Design review of a nanobody against ATP synthase subunit delta

The target is ATP synthase subunit delta from Legionellales, possibly a single domain of it.

Target sequence: MSQYLTMARPYAKALMGQAEQAQTTREWLLVLSTLKQAVQVQAMRSILDSPHYQDHQRESILLDVVAALPDLSDSFLKTVKDFVKVLSCNQRLAILPEIFQLYQSQLEKREGVVTAQVRSARALVDKEVASVKQYLNSTLSAQAQLELSVDASLIGGIVIQVGSWVLDGSVSNRLARLSESLRG

Starting nanobody, numbered sequentially along the chain like the target: QVQLQESGGGLVQPGGSLRLSCAASGDTGLIILFGWYRQAPGHQRELVAVKLNLLILHYTESVKGRFTISRDNARKMVYLQMNSLKPEDTAVYYCNAYVISVRGYIVEAHEYWGQGTQVTVSS

A model of the two together, with the target as the first chain:
Amino acid sequence: MSQYLTMARPYAKALMGQAEQAQTTREWLLVLSTLKQAVQVQAMRSILDSPHYQDHQRESILLDVVAALPDLSDSFLKTVKDFVKVLSCNQRLAILPEIFQLYQSQLEKREGVVTAQVRSARALVDKEVASVKQYLNSTLSAQAQLELSVDASLIGGIVIQVGSWVLDGSVSNRLARLSESLRG
Amino acid sequence: QVQLQESGGGLVQPGGSLRLSCAASGDTGLIILFGWYRQAPGHQRELVAVKLNLLILHYTESVKGRFTISRDNARKMVYLQMNSLKPEDTAVYYCNAYVISVRGYIVEAHEYWGQGTQVTVSS
Repeated sequence: MSQYLTMARPYAKALMGQAEQAQTTREWLLVLSTLKQAVQVQAMRSILDSPHYQDHQRESILLDVVAALPDLSDSFLKTVKDFVKVLSCNQRLAILPEIFQLYQSQLEKREGVVTAQVRSARALVDKEVASVKQYLNSTLSAQAQLELSVDASLIGGIVIQVGSWVLDGSVSNRLARLSESLRG
Repeated sequence: QVQLQESGGGLVQPGGSLRLSCAASGDTGLIILFGWYRQAPGHQRELVAVKLNLLILHYTESVKGRFTISRDNARKMVYLQMNSLKPEDTAVYYCNAYVISVRGYIVEAHEYWGQGTQVTVSS
């Protein structure tokens, strides 16, 4: 377990509790995802890693990014501001990716949602999308959210990935791997 | 997919001005920042300026006071006003954007680059 994951755990737990009570769990996921991406941008990383910047400068930069997100209330944004300020004052902005990772994992467990990356040789029609979603919901005991894409190089098949779990629908492995992969 | 298209480059005398434009098109999502980079022949690409939604994050020291970055969020445009141009500013200038895409619980950031526009400052 990384040192950053250990430091991030109390923040992620506290945020999940606050977000559930305020009914803002999805808004917080969006904000944390955005902040995690922002701190990984090379131009921003140079500022966040530099001792020459003051806490309020780092806070303003991250809050500028969050303010660009649509459909967030002013009261929720104030809560985000307070959170960013706490992290900045404790010199914990660098662990935002780990906070997001732990928060996302907790939210997925509580809501029973998993994301499946679905690549198919041709665009799936609505009935086929529903069948894939129903199959995954049953097999994974979770609500599957599908990210669909077309990869014309796939011969007659479909590839579904959920984390490390992969269903390979390529012609050479379609039926055998499907059954075995789904029993995981 | 996002496409970035630069315009406004050209030949100018020392002390002159140019205004570069960059238009973002396609599935732009949320553009959290635009950047301008430049690359002279035989040199590495260098960061010139970065604009967030409201804040200017950075100007490289050699252009401070001479260049101004701005953006028009409604039109998905970023601009670089270049004043008091010097021969040292001669380079290909590239537009850069970081775009956030949101699908359910997933937020992905993608970096895009334009094809570049030539700026030449000659006496």

Nothing here has been measured, and all structures and effects on binding are model predictions.

The first mutant, L52M+L55G in CDR2, is less likely to bind than the starting design, by the model. M52 keeps the leucine's contacts with target M44, I61 and D64. L55 lies against target S60, I61 and D64 and makes a backbone hydrogen bond to D64, whereas G55 holds no stable contact, and the pose shifts. Removing that side chain is the likelier cause, though the mutations are not separated. The starting design remains the reference.

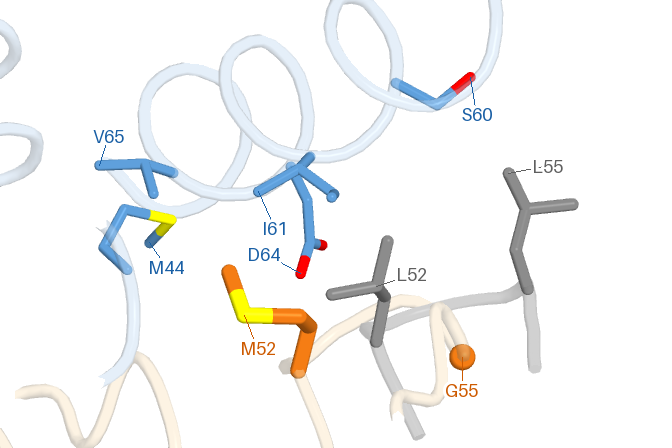
L52M+L55G near target M44, I61 and D64, with old side chains in gray, new ones in orange and target residues in blue. The close-ups each come from a single predicted structure, whose polar contacts are dashed; the description keeps to bonds found in a majority of the models.

I32F+L54F is computed to be favorable. In CDR1, I32 meets only target V65, while F32 also reaches A38 and V41, plausibly covering more of this nonpolar patch. In CDR2, F54 retains the backbone hydrogen bond to target D64 and now rests against that residue too. Binder Y105 and I106 also gain contacts around target Q145. Neither phenylalanine can be credited alone, and both enter the new reference.

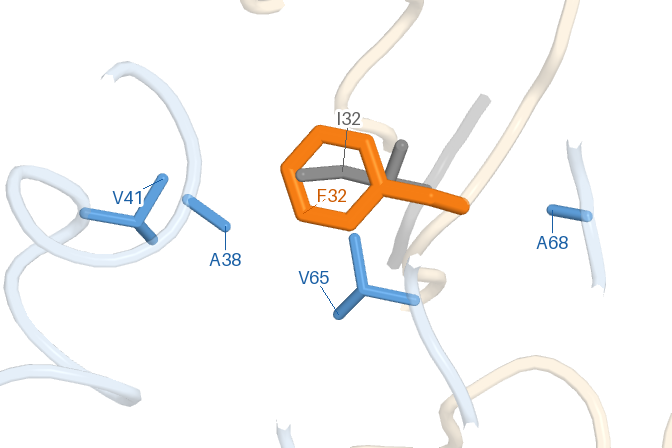
I32F with target A38, V41, V65 and A68.

With Y98Q in CDR3, the modelled interaction gets much weaker. Both side chains touch target V41, but a polar amide is probably a poor substitute for an aromatic ring against valine. Binder Y105 and I106 also lose their respective contacts with target Q145 and L146. These changes alone hardly explain so large a drop. Y98 is kept.

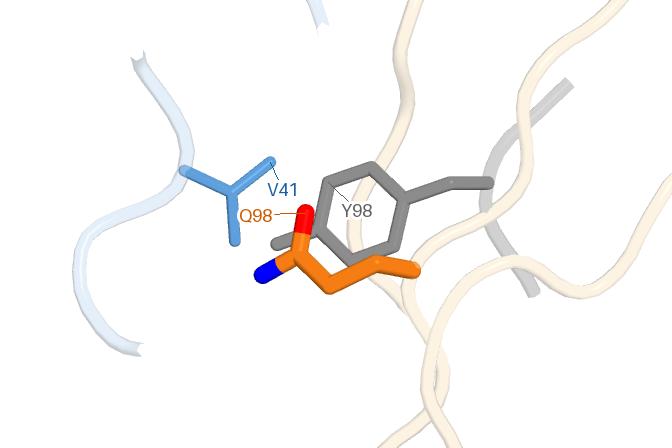
Y98Q beside target V41.

L57F+R103K is inferior to the reference by the score. L57 in CDR2 sits against target M44, I47 and I61; F57 leaves them and only grazes Y53. Binder V50 and H58 pick up I47, but L55 loses I61. In CDR3, R103 brushes target Q145 and L148, and K103 only Q145. The inference is that a rigid ring fits the hydrophobic site at 57 poorly, although the lysine may contribute. Neither is adopted.

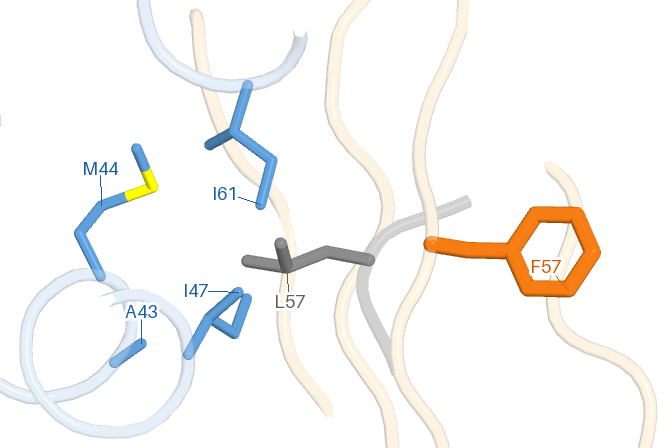
L57F with target A43, M44, I47 and I61.

F54Y+L55F is expected to be a weaker binder. Both CDR2 residues keep their backbone hydrogen bonds to target D64, and F55 touches S60, I61 and D64 just as leucine does. Elsewhere, binder L52 gains target V65 and binder I106 loses target L146. The contacts offer no clear explanation, though a ring at 55 may fit the helix less comfortably. The reference stands.

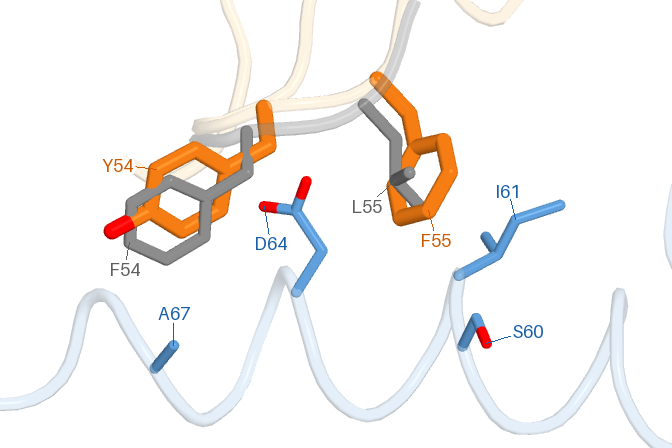
F54Y+L55F with target S60, I61, D64 and A67.

L30I in the binder's CDR1 leaves the modelled interaction about the same. Leucine touches target L69, and isoleucine touches the neighboring A68 instead. One small nonpolar contact seems to replace another, and the mutation is not carried forward.

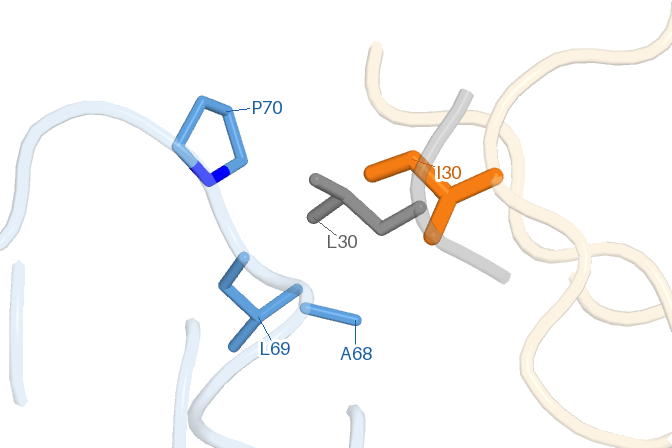
Binder L30I near target A68, L69 and P70.

V107A in CDR3 is superior by the score. V107 lies against target S33 with a backbone hydrogen bond to Q37; A107 bonds through its backbone to S33 instead and contacts both S33 and T34. Binder Y105 gives up hydrogen bonds to target R26 and E111 but gains contact and a backbone-to-backbone hydrogen bond with target L30. Binder I106 gains target L29, while binder N53 loses target A68. The smaller side chain probably lets the loop settle closer to the helix. V107A joins the reference.

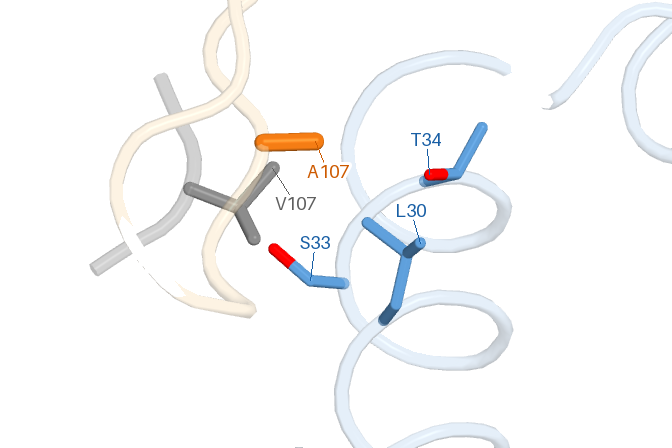
V107A with target L30, S33 and T34.

N53G+L55T in CDR2 is computed to be unfavorable. N53 is hydrogen bonded to both the side chain and backbone of target D64, while G53 has no lasting contact. T55 hydrogen bonds to D64 but gives up leucine's packing along S60, I61 and D64, and binder F54 loses D64 as well. New contacts from binder L52 to target V65 and binder L57 to target Y53 evidently do not compensate. The loop's hold on D64 appears to loosen, through either mutation or both, and neither is kept.

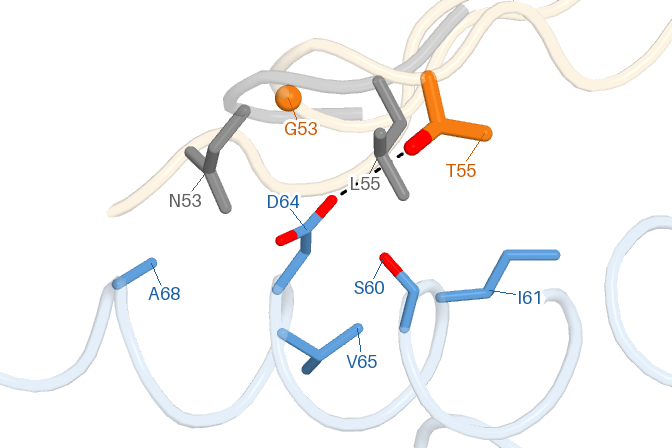
N53G+L55T with target S60, I61, D64, V65 and A68.

The I106L mutant is about as likely to bind as the reference, by the model. Either isomer at this CDR3 position nestles against target L29 and F100, so the branching seems unimportant. Binder L57 gains a backbone hydrogen bond to target Y53 without evident benefit. I106 stays.

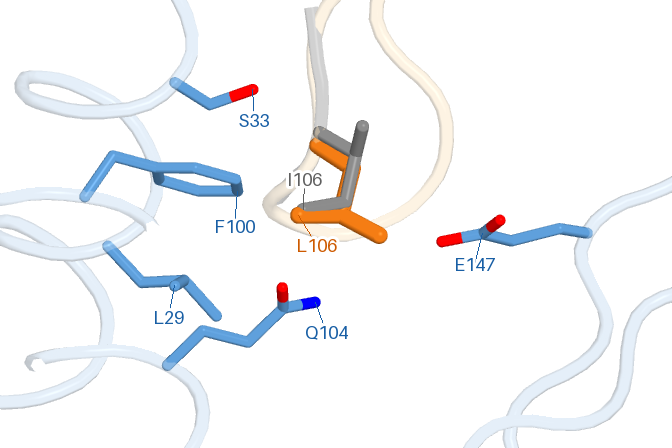
I106L with target L29, S33, F100 and Q104.

L33F+F54Y is computed to be neutral. In CDR1, F33 adds target A43 to leucine's contact with M44, while Y54 engages target D64 as phenylalanine does. Binder N53 regains target A68, and binder L57 bonds to target Y53. The tolerance of Y54 here suggests that L55F was the costly half of F54Y+L55F, although the background differs. The reference is unchanged.

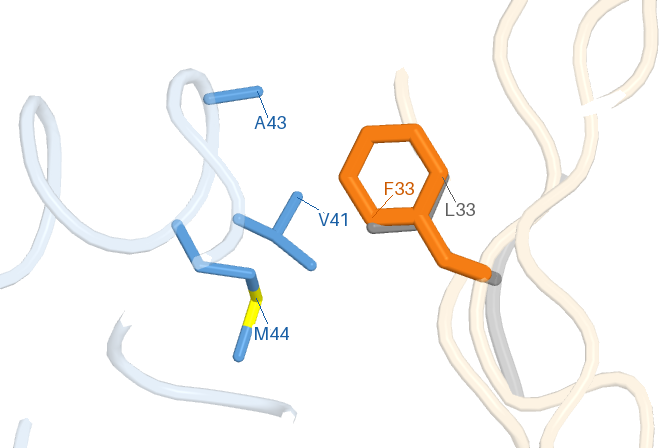
L33F beside target V41, A43 and M44.

For I106T+A109F, both in CDR3, the score is about level with the reference. T106 keeps target L29 but loses F100. F109 preserves alanine's contact and backbone hydrogen bond with target Q37 and spreads onto T34, A38 and V41. Among other shifts, binder F32 loses target A38 and binder Y105 its packing against target L30. Gains and losses may cancel, with the new ring partly taking surface already covered. The pair is set aside.

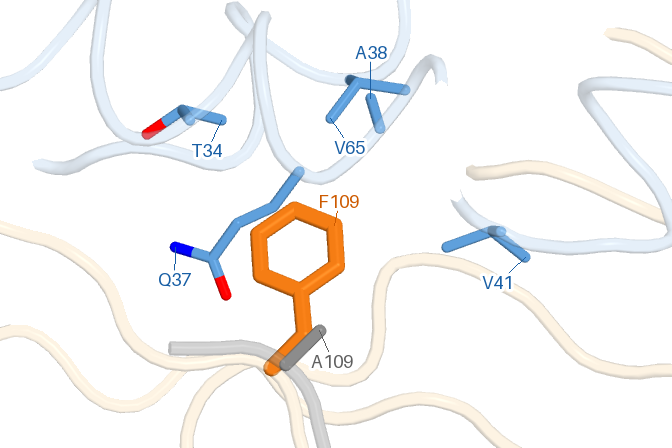
A109F with target T34, Q37, A38, V41 and V65.

N53M+Y98W is expected to bind about as well as the reference. M53 keeps the backbone hydrogen bond to target D64, loses asparagine's other bonds to it and touches A68. W98 meets target V41 as tyrosine does. Unless the effects offset each other, the asparagine side chain is replaceable, and position 98 accepts another aromatic where it did not accept glutamine. Neither mutation is retained.

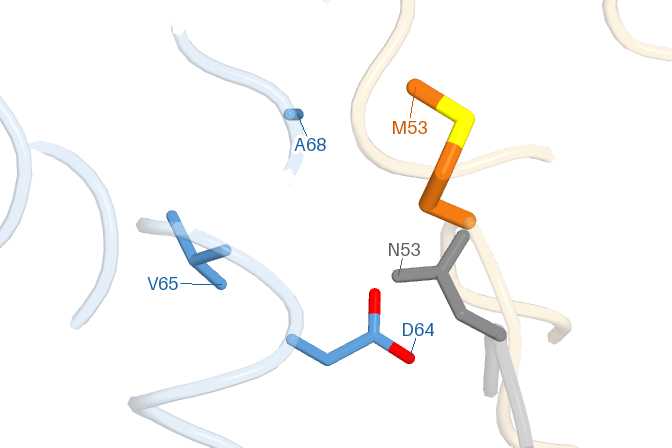
N53M near target D64, V65 and A68.

With L52M+L57V in CDR2, the modelled interaction hardly changes. M52 contacts target M44 in addition to I61 and D64. The shorter V57 keeps target I61 and gains a backbone hydrogen bond to Y53, leaving I47 to binder V50. Binder N53 loses its bond to the backbone of target D64. Aliphatic replacements seem to be accommodated here, which points further to L55G as the problem in L52M+L55G. Both leucines stay.

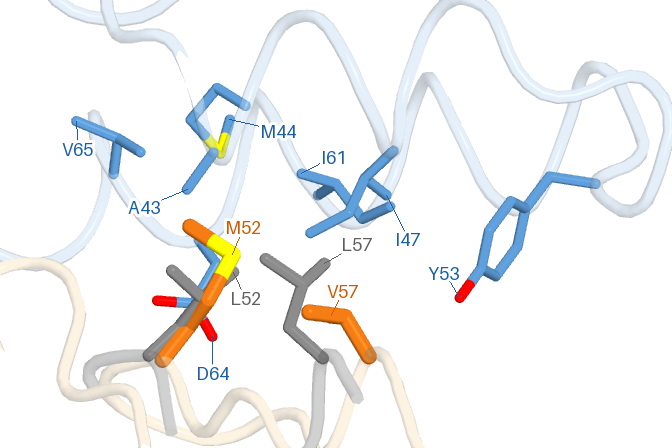
L52M+L57V with target M44, I47, Y53, I61 and D64.

I100L in CDR3 is more likely to bind, by the model. I100 only skims target Q37, while L100 lightly touches T34, Q37, V65 and L69. Binder F32 gains target V41, binder L57 bonds through its backbone to target Y53, and packing against target S33 passes from binder A107 to I106. Since the leucine's own contacts are faint, it may act by helping its neighbors settle. This mutant becomes the reference.

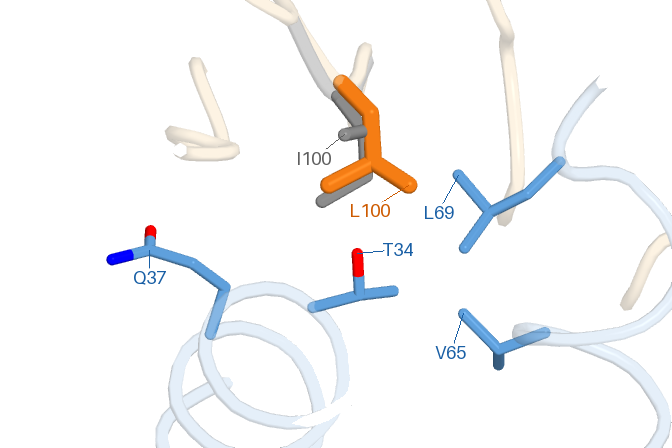
I100L with target T34, Q37, V65 and L69.

Binder L30I, made on this new background, is computed to be neither favorable nor unfavorable. Isoleucine now keeps the contact with target L69 and adds A68, but the extra touch brings no predicted advantage. Leucine is retained.

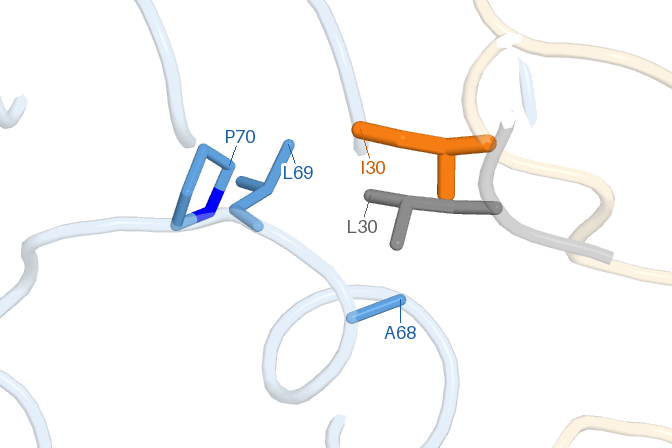
Binder L30I beside target A68, L69 and P70.

The best design overall is I32F+L54F+I100L+V107A. It is far superior to the starting design by the score, and its interface is predicted with confidence.

Final sequence: QVQLQESGGGLVQPGGSLRLSCAASGDTGLIFLFGWYRQAPGHQRELVAVKLNFLILHYTESVKGRFTISRDNARKMVYLQMNSLKPEDTAVYYCNAYVLSVRGYIAEAHEYWGQGTQVTVSS

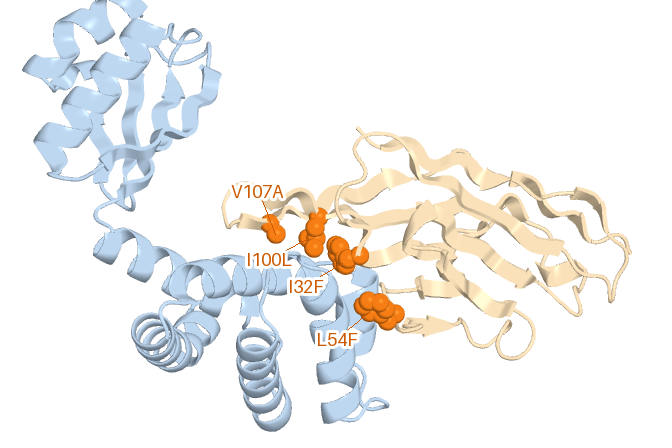
The whole final complex, with the target in pale blue, the binder in pale orange and side chains that differ from the start as orange spheres.

The predictions favor a largely hydrophobic binder surface anchored to the target's helices by backbone hydrogen bonds. In CDR2, binder residues 53 to 55 hold target D64 through their backbone, while leucines at 52, 55 and 57 cover target M44, I47, S60 and I61. Leucine is the safest choice at 55, since mutants carrying glycine, threonine or phenylalanine there are all computed to be unfavorable, though each has a second mutation. Position 57 appears to prefer an aliphatic side chain to a ring, and 53 seems to accept asparagine or methionine, with glycine suspect. Around target A38, V41 and V65, the model favors aromatics: phenylalanine at binder 32, introduced together with F54, and tyrosine or tryptophan at 98, where glutamine is the clearest thing to avoid.

Along target L29 to Q37, the predictions favor a close-lying CDR3, with a small alanine at 107, leucine at 100, and backbone hydrogen bonds from 105, 107 and 109. Binder positions 30, 33, 106 and 109 look permissive toward the replacements tried, and added contact there does not by itself improve predicted binding.